Edits to a minibinder against aspartate kinase

The target is aspartate kinase from Bacteria candidate phyla, possibly a single domain of it.

Target sequence: MKIRLRNKISRVVLKGVKDRPGIAAKIFTTLGEHGFGIENISETGLSRGRADISFTILDRDLEEVVSLLKTRIASYGAEEVKVDRDVVEIMIRGKDANRPGMAGKVFAILGGLGINIEMITTALNTLTMVIQRNRADEALKALNRRFGDSS

Starting binder sequence: GKTVEVSEDEWRRAQEIADKYGFTAQIVIAVNSETGEAKVNYLLRPKDPKDRRLFFVTFDKGKPIVLGLS

Predicted starting complex, target first:
Amino acid sequence: MKIRLRNKISRVVLKGVKDRPGIAAKIFTTLGEHGFGIENISETGLSRGRADISFTILDRDLEEVVSLLKTRIASYGAEEVKVDRDVVEIMIRGKDANRPGMAGKVFAILGGLGINIEMITTALNTLTMVIQRNRADEALKALNRRFGDSS
Amino acid sequence: GKTVEVSEDEWRRAQEIADKYGFTAQIVIAVNSETGEAKVNYLLRPKDPKDRRLFFVTFDKGKPIVLGLS
């Protein structure tokens, strides 16, 4: 499989979004209409009917996205906007890269090294992870050893 | 480190749900900020990028549940 790193991205978390139908779609429709490339979308349920919604964007779009979200924080029923600039994206591309076994293996490999994983997501023939920047080279090396194309 | 199990059966079923509506399915593993535990969800989206609908699906005791943010 082919492995690529992208390091000019930031993670944005809309924290404590009030749980109501369609709120995630509303948020991402607004961002998409402004032309922002939103990737690596995740959601985690919290207590009291709230959830965190997170995604990554290019560093060049960060200020504008954060400003837009902060302007609308009350409309989304969110508690705050958090930003993490200290992340990288690693993408594994290949046949079956999006299989459940692959996602579990990646999580176990990096977890076994003590590397913090913000999220893993899949798409057609791809598996993508968002991890801490200062462990990027170690993660890339371990993943290349296991999944790298040696032929 | 903690492990996470991603079910082949859940993935197959998530894809079947997506296919029925002309959507794609993605596995999403994310960490719950309150508990620190990894959770597996399935993100379903239309193939048309102008269609901004999205659904997070999880499985509770084998039953698919659409999460209330979609």
């Amino acid at each position: 499989m082919k492995i690529r790193l992208r390091n000019k991205i930031s993670r944005v978390v809309l924290k404590g979004v009030k749980d109501r139908p369609g709120i995630a779609a509303k948020i991402f429709t607004t961002l998409g209409e402004h032309g922002f490339g939103i990737e690596n979308i995740s959601e985690t349920g919290l207590s009291r009917g709230r959830a965190d919604i997170s995604f990554t964007i290019l560093d060049r779009d960060l200020e504008e996205v954060v400003s837009l979200l902060k302007t609308r924080i009350a409309s989304y029923g969110a508690e705050e906007v958090k930003v993490d600039r200290d992340v990288v994206e690693i993408m594994i591309r290949g046949k079956d890269a999006n299989r459940p076994g692959m996602a579990g293996k990646v999580f176990a490999i990096l977890g076994g090294l003590g590397i913090n994983i913000e999220m893993i997501t899949t798409a057609l023939n791809t598996l993508t992870m968002v991890i801490q920047r200062n462990r990027a080279d170690e993660a890339l090396k371990a993943l290349n050893r296991r999944f790298g194309d040696s032929s | 480190g903690k492990t996470v199990e991603v079910s082949e059966d859940e993935w197959r079923r998530a894809q079947e749900i997506a296919d029925k509506y002309g959507f794609t399915a993605q596995i999403v593993i994310a960490v719950n900020s309150e508990t620190g535990e990894a959770k597996v969800n399935y993100l379903l989206r239309p193939k048309d990028p102008k269609d901004r609908r999205l659904f997070f699906v999880t499985f509770d005791k084998g039953k698919p549940i659409v999460l209330g943010l979609s």

All structures and outcomes here come from computational prediction, and none has been confirmed by experiment.

The binder edit E8Q decreases predicted affinity relative to the starting design. In the binder's first helix, E8 forms a salt bridge with target R99 and rests against target P100. Glutamine keeps the P100 contact but has no charge to pair with the arginine, which probably accounts for the loss. E8 is retained.

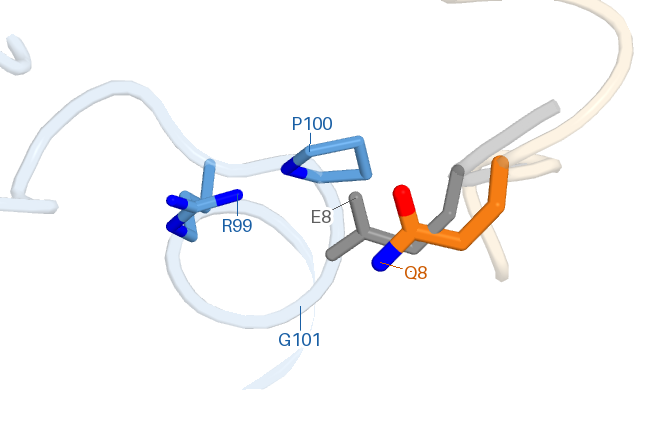
Binder edit E8Q near target R99, P100 and G101, with the old side chain in gray, the new one in orange and target residues in blue. Each close-up shows one of several predicted models, with close polar atoms joined by dashes; a bond that most other predictions lack is treated as absent in the text.

The Q26K and I27E mutant scores far below the starting design. Both original residues lie in the binder's first strand: Q26 hydrogen bonds to the backbone of target T122, while I27 touches target P100 and T122 and bonds through its backbone to T121 and T122. The mutant has no reliable predicted placement. Two new charges may be hard to accommodate where the strands pair, although their effects cannot be separated.

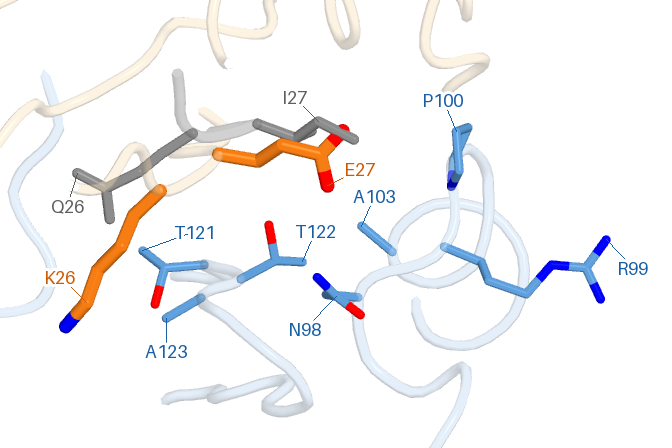
Binder edits Q26K and I27E near target P100, T121 and T122.

With V6S and L69S, computed binding goes down sharply. In the starting design, binder loop residue V6 touches target P100, and L69, near the binder's C terminus, sits among target I23, E43, A51 and I53. The mutant cannot be placed with confidence. Serine is small and polar, so lost nonpolar packing at either site is a plausible cause.

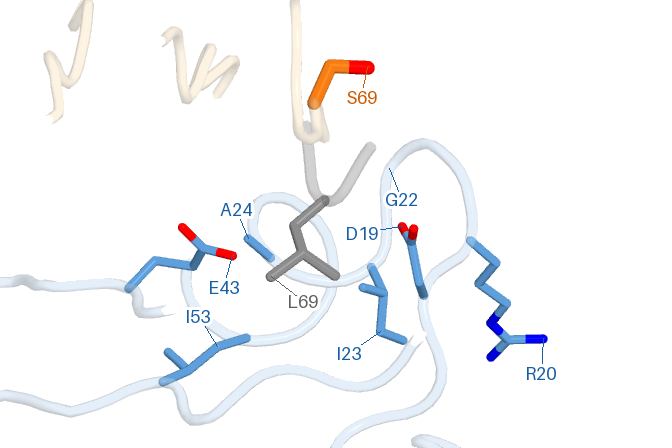
Binder edit L69S, overlaid on the earlier pose, near target I23, A24, E43 and I53.

The K2F and L43N mutant is a much poorer predicted binder than the starting design. Originally, binder K2, in a loop, only grazes target F107, and binder L43, in the second strand, only grazes target I41. The new F2 lies against target G111, and N43 hydrogen bonds to the backbone of I41. Binder V28, N32 and L54 gain contacts with target T121, T44 and I41, respectively, while binder I27 loses its backbone hydrogen bond to T121. That loss may matter, but the contacts do not readily explain so large a decline.

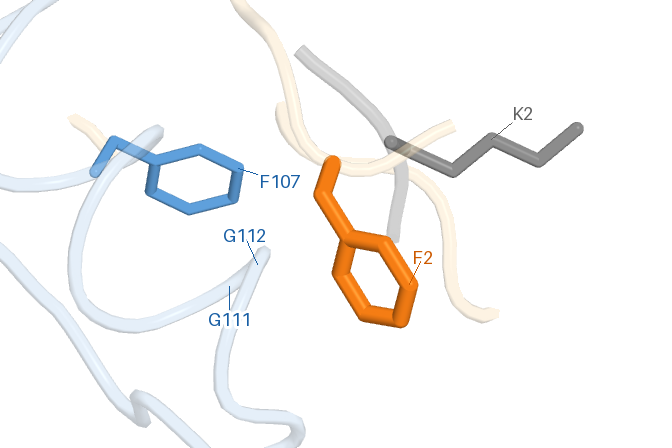
Binder edit K2F near target F107, G111 and G112.

Combining W11R with F56Y greatly decreases predicted affinity. In the starting design, W11 in the binder's helix leans on target P100, and F56 in its third strand covers target I41, S42 and E43. No dependable arrangement emerges for the mutant. Arginine removes an aromatic surface suited to proline, and tyrosine adds a hydroxyl that needs room and a partner; either could be responsible.

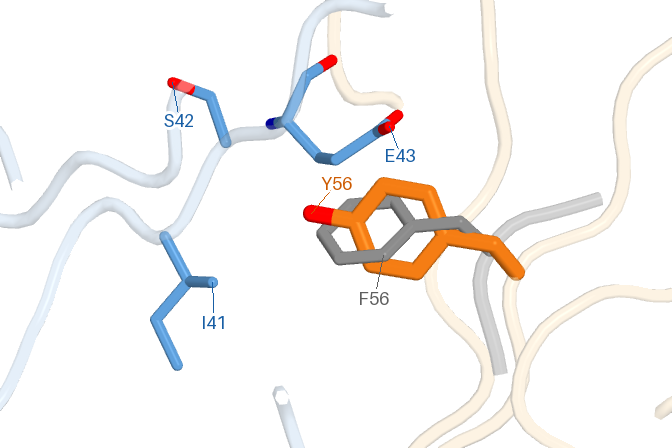
Binder edit F56Y, overlaid on the earlier pose, near target I41, S42 and E43.

The I27M and L43F mutant scores far below the starting design, which remains the best design so far. The binder's position becomes uncertain, so it is unknown whether M27 preserves the contacts of I27 with target P100 and T122, or whether F43 reaches target I41. Both edits remain hydrophobic, which suggests that shape or strand preference matters at one or both positions.

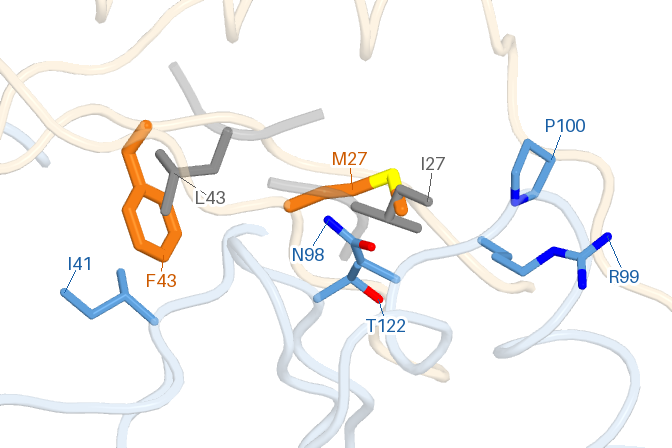
Binder edits I27M and L43F near target I41, P100 and T122.

The edit S33R increases predicted affinity, and this mutant becomes the best design so far. S33, in a binder loop just past the first strand, makes only marginal contact with target K15. The longer arginine forms salt bridges with target D84 and E118 and lies against E118. These pairings appear to outweigh its closeness to the like charge of target R11. Elsewhere, binder R52 and L54 gain contacts with target F28 and I41, respectively, and binder N41 loses its hydrogen bond to the backbone of target E43.

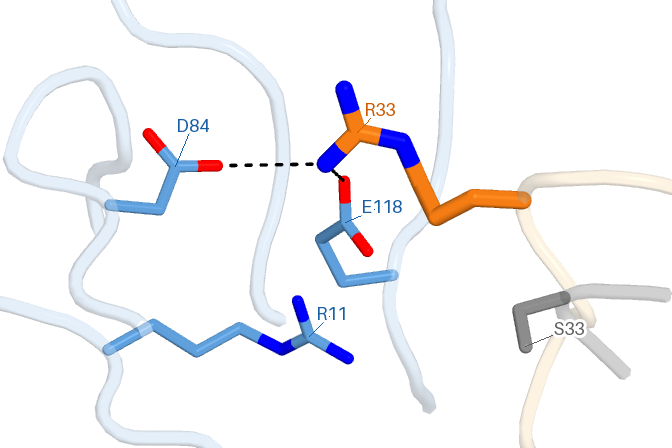
Binder edit S33R, with the old binder overlaid on the new pose, near target R11, D84 and E118.

Adding N32Q to the S33R design leaves computed binding about the same. At this position in the binder's first strand, either amide touches target T44, so the extra length seems to offer little. A salt bridge appears between binder E34 and target K15, and binder F56 meets target I41, without a clear net benefit. The edit is not carried forward.

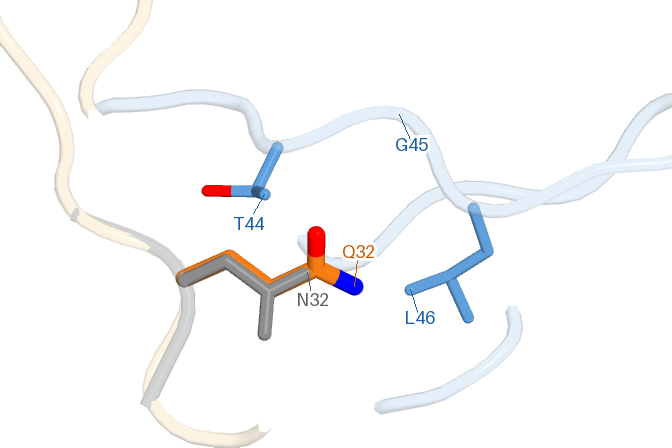
Binder edit N32Q near target T44, G45 and L46.

The V31R mutant is a far poorer predicted binder than the S33R design. V31, in the binder's first strand, nestles against target F107 and I117 and shares a backbone hydrogen bond with target E118. The prediction settles on no clear pose with arginine there. A long, charged side chain probably fits badly on this nonpolar patch and may disturb the strand pairing.

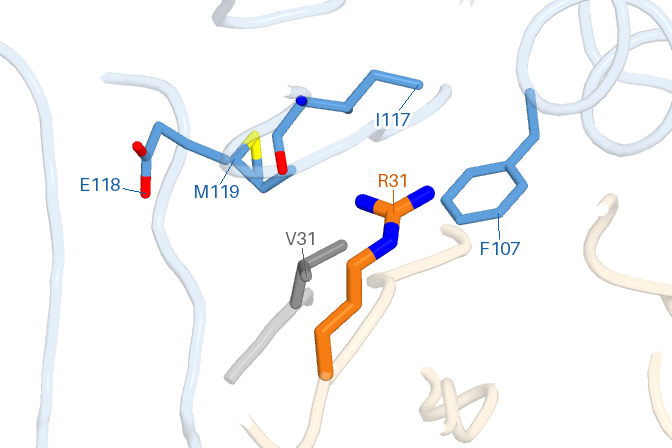
Binder edit V31R, overlaid on the earlier pose, near target F107, I117 and E118.

Together, Q26W and L69Y send computed binding far down. In the best design so far, binder Q26 hydrogen bonds to the backbone of target T122, and binder L69 occupies a pocket lined by target V17, I23, E43, A51 and I53. The mutant's contacts are too uncertain to describe. Tryptophan removes the bonding amide and tyrosine may overfill the pocket, but neither edit is tested alone.

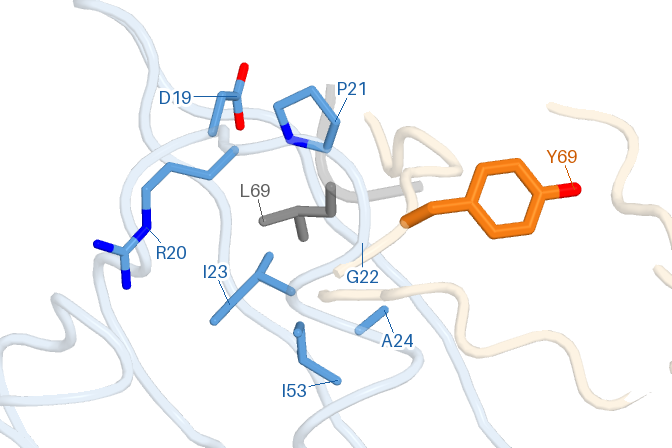
Binder edit L69Y, overlaid on the earlier pose, near target I23, A24 and I53.

The K39R and F56H mutant scores far below the S33R design. Binder K39, in the second strand, has no consistent contact with the target, whereas binder F56 lies over target S42 and E43. The mutant lacks a trustworthy pose. A smaller, more polar ring might cover that target strand less well, though a contribution from K39R cannot be excluded.

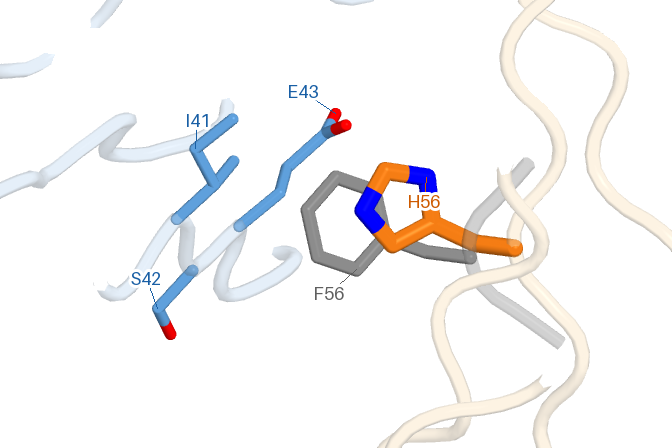
Binder edit F56H near target I41, S42 and E43.

With V4E and V28M, predicted affinity decreases steeply. Binder V4, in the N-terminal loop, touches target F107, while the glutamate finds no lasting partner. In the binder's first strand, M28 keeps the contact of V28 with target S42 and also reaches target I41. Binder F56 shifts from S42 to I41, binder R52 loses target F28, and binder L69 loses target I23. The cost may come from leaving F107, from methionine displacing its neighbors, or from both.

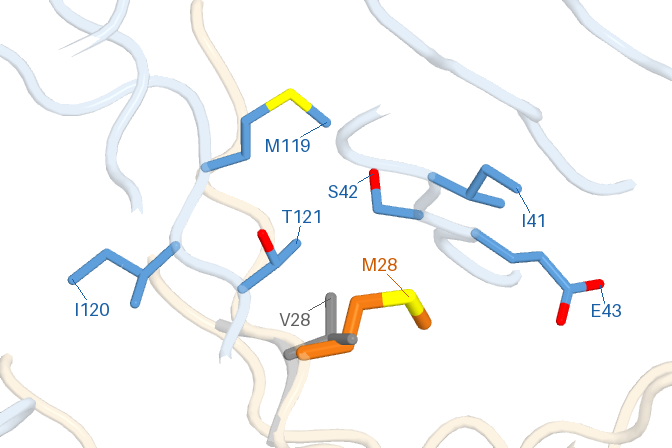
Binder edit V28M near target I41, S42 and E43.

The single edit A30L gives a much poorer predicted binder, and the S33R design remains the best design so far. A30, in the binder's first strand, lightly brushes target S42, E43, T44, E118 and M119. With leucine, the binder is no longer placed reliably. Those light contacts probably mark a tight space, with room for a methyl group but little more.

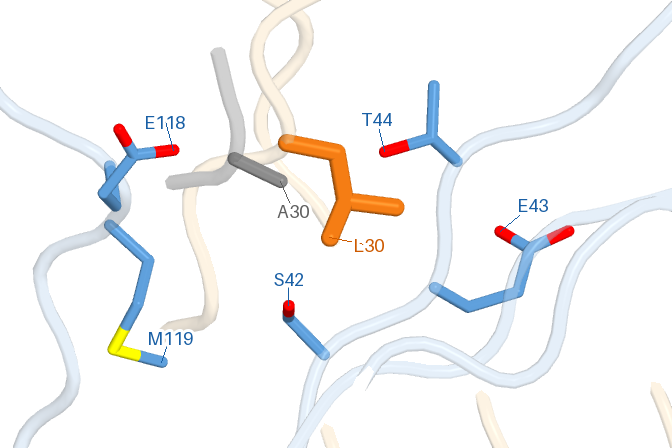
Binder edit A30L, overlaid on the earlier pose, near target S42, T44, E118 and M119.

The V4I and L69I mutant scores above the S33R design and becomes the best design so far. Binder I4 touches target F107, as valine does. Binder I69 retains the contacts with target I23, E43, A51 and I53 and the backbone hydrogen bond with target A24, but no longer reaches target V17. Neither residue gains a partner, so the contacts do not explain the improvement. A subtly better nonpolar fit is possible at either site, and both edits are carried forward.

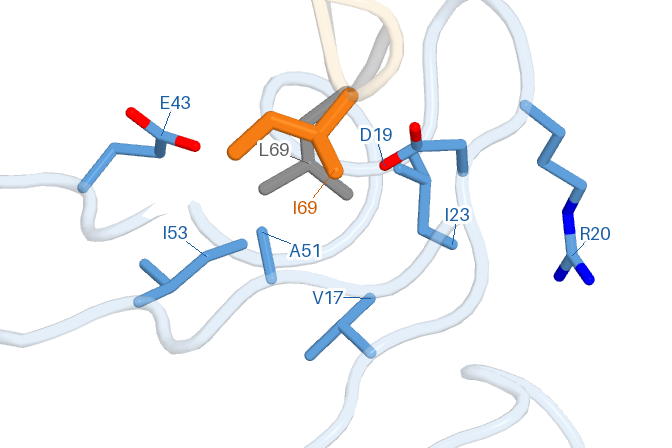
Binder edit L69I near target V17, I23, E43, A51 and I53.

When I27N and I29F are added to this design, computed binding goes down by a wide margin. Before the edits, binder I27 contacts target P100 and T122, and binder I29 sits against target A103, F107 and I120, pairing its backbone with I120. The mutant has no well-defined placement. Asparagine gives up nonpolar surface and phenylalanine adds bulk, either of which could unsettle the first strand.

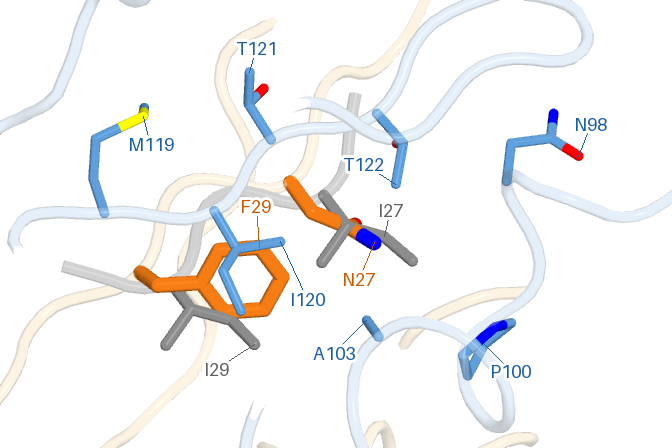
Binder edits I27N and I29F, overlaid on the earlier pose, near target P100, A103, I120 and T122.

The I29F and V31Y mutant scores far below the best design so far. In that design, binder I29 and V31 pair their backbones with target I120 and E118, and their side chains together cover target A103, F107, I117 and I120. How the mutant would sit is unclear. Two aromatic rings on the same face of the strand may be too large to let the backbones meet.

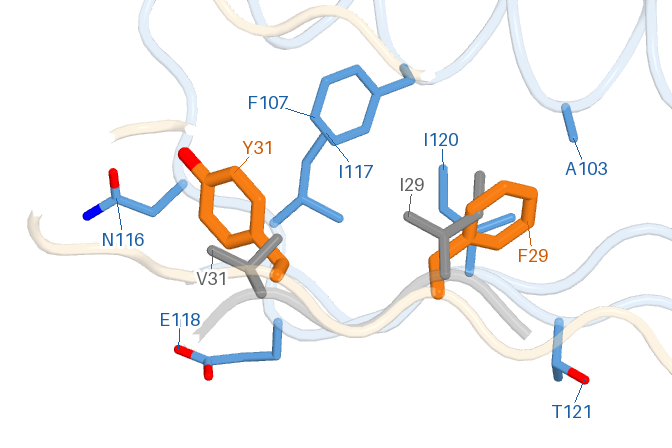
Binder edits I29F and V31Y, overlaid on the earlier pose, near target A103, F107, I117 and I120.

Pairing V6D with I27F strongly decreases predicted affinity, and neither edit is kept. Binder V6 and I27 both rest on target P100 beforehand, and no convincing complex is predicted afterward. A carboxylate beside the nonpolar proline ring, a bulkier side chain in the strand, or both may disrupt this cluster.

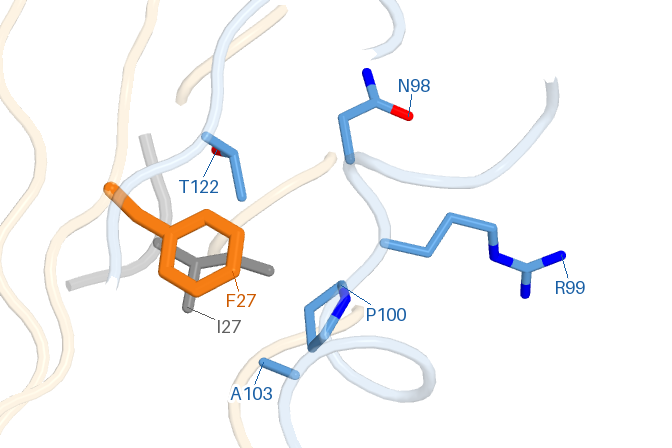
Binder edit I27F near target P100, A103 and T122.

The best design overall carries V4I, S33R and L69I. It is a far better predicted binder than the starting design, and its interface is modelled with confidence.

Final binder sequence: GKTIEVSEDEWRRAQEIADKYGFTAQIVIAVNRETGEAKVNYLLRPKDPKDRRLFFVTFDKGKPIVLGIS

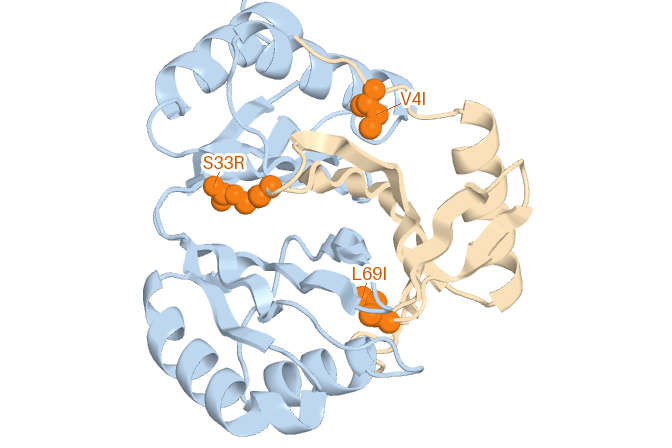
The final complex, with the target in pale blue, the binder in pale orange and the side chains that differ from the start as orange spheres.

The predictions favor a binder whose first strand pairs with target E118, I120 and T122 through the backbones of binder V31, I29 and I27, with branched nonpolar side chains at those positions and a small residue at position 30. Around this strand, the favored design sets binder V6 and W11 against target P100, binder I4 against target F107, binder F56 over target S42 and E43, and binder I69 beside target I23, A51 and I53. Polar groups are favored where they have partners: glutamate at binder position 8 for target R99, glutamine at 26 for the backbone of target T122, and arginine at 33 for target D84 and E118.

The clearest changes to avoid, judging by predicted affinity, are removing the charge at binder position 8, enlarging position 30 to leucine and placing arginine at 31. The predictions also disfavor polar or charged replacements at the nonpolar contacts and aromatic rings along the first strand or at position 69, although that evidence comes from paired edits and is less certain for any one position.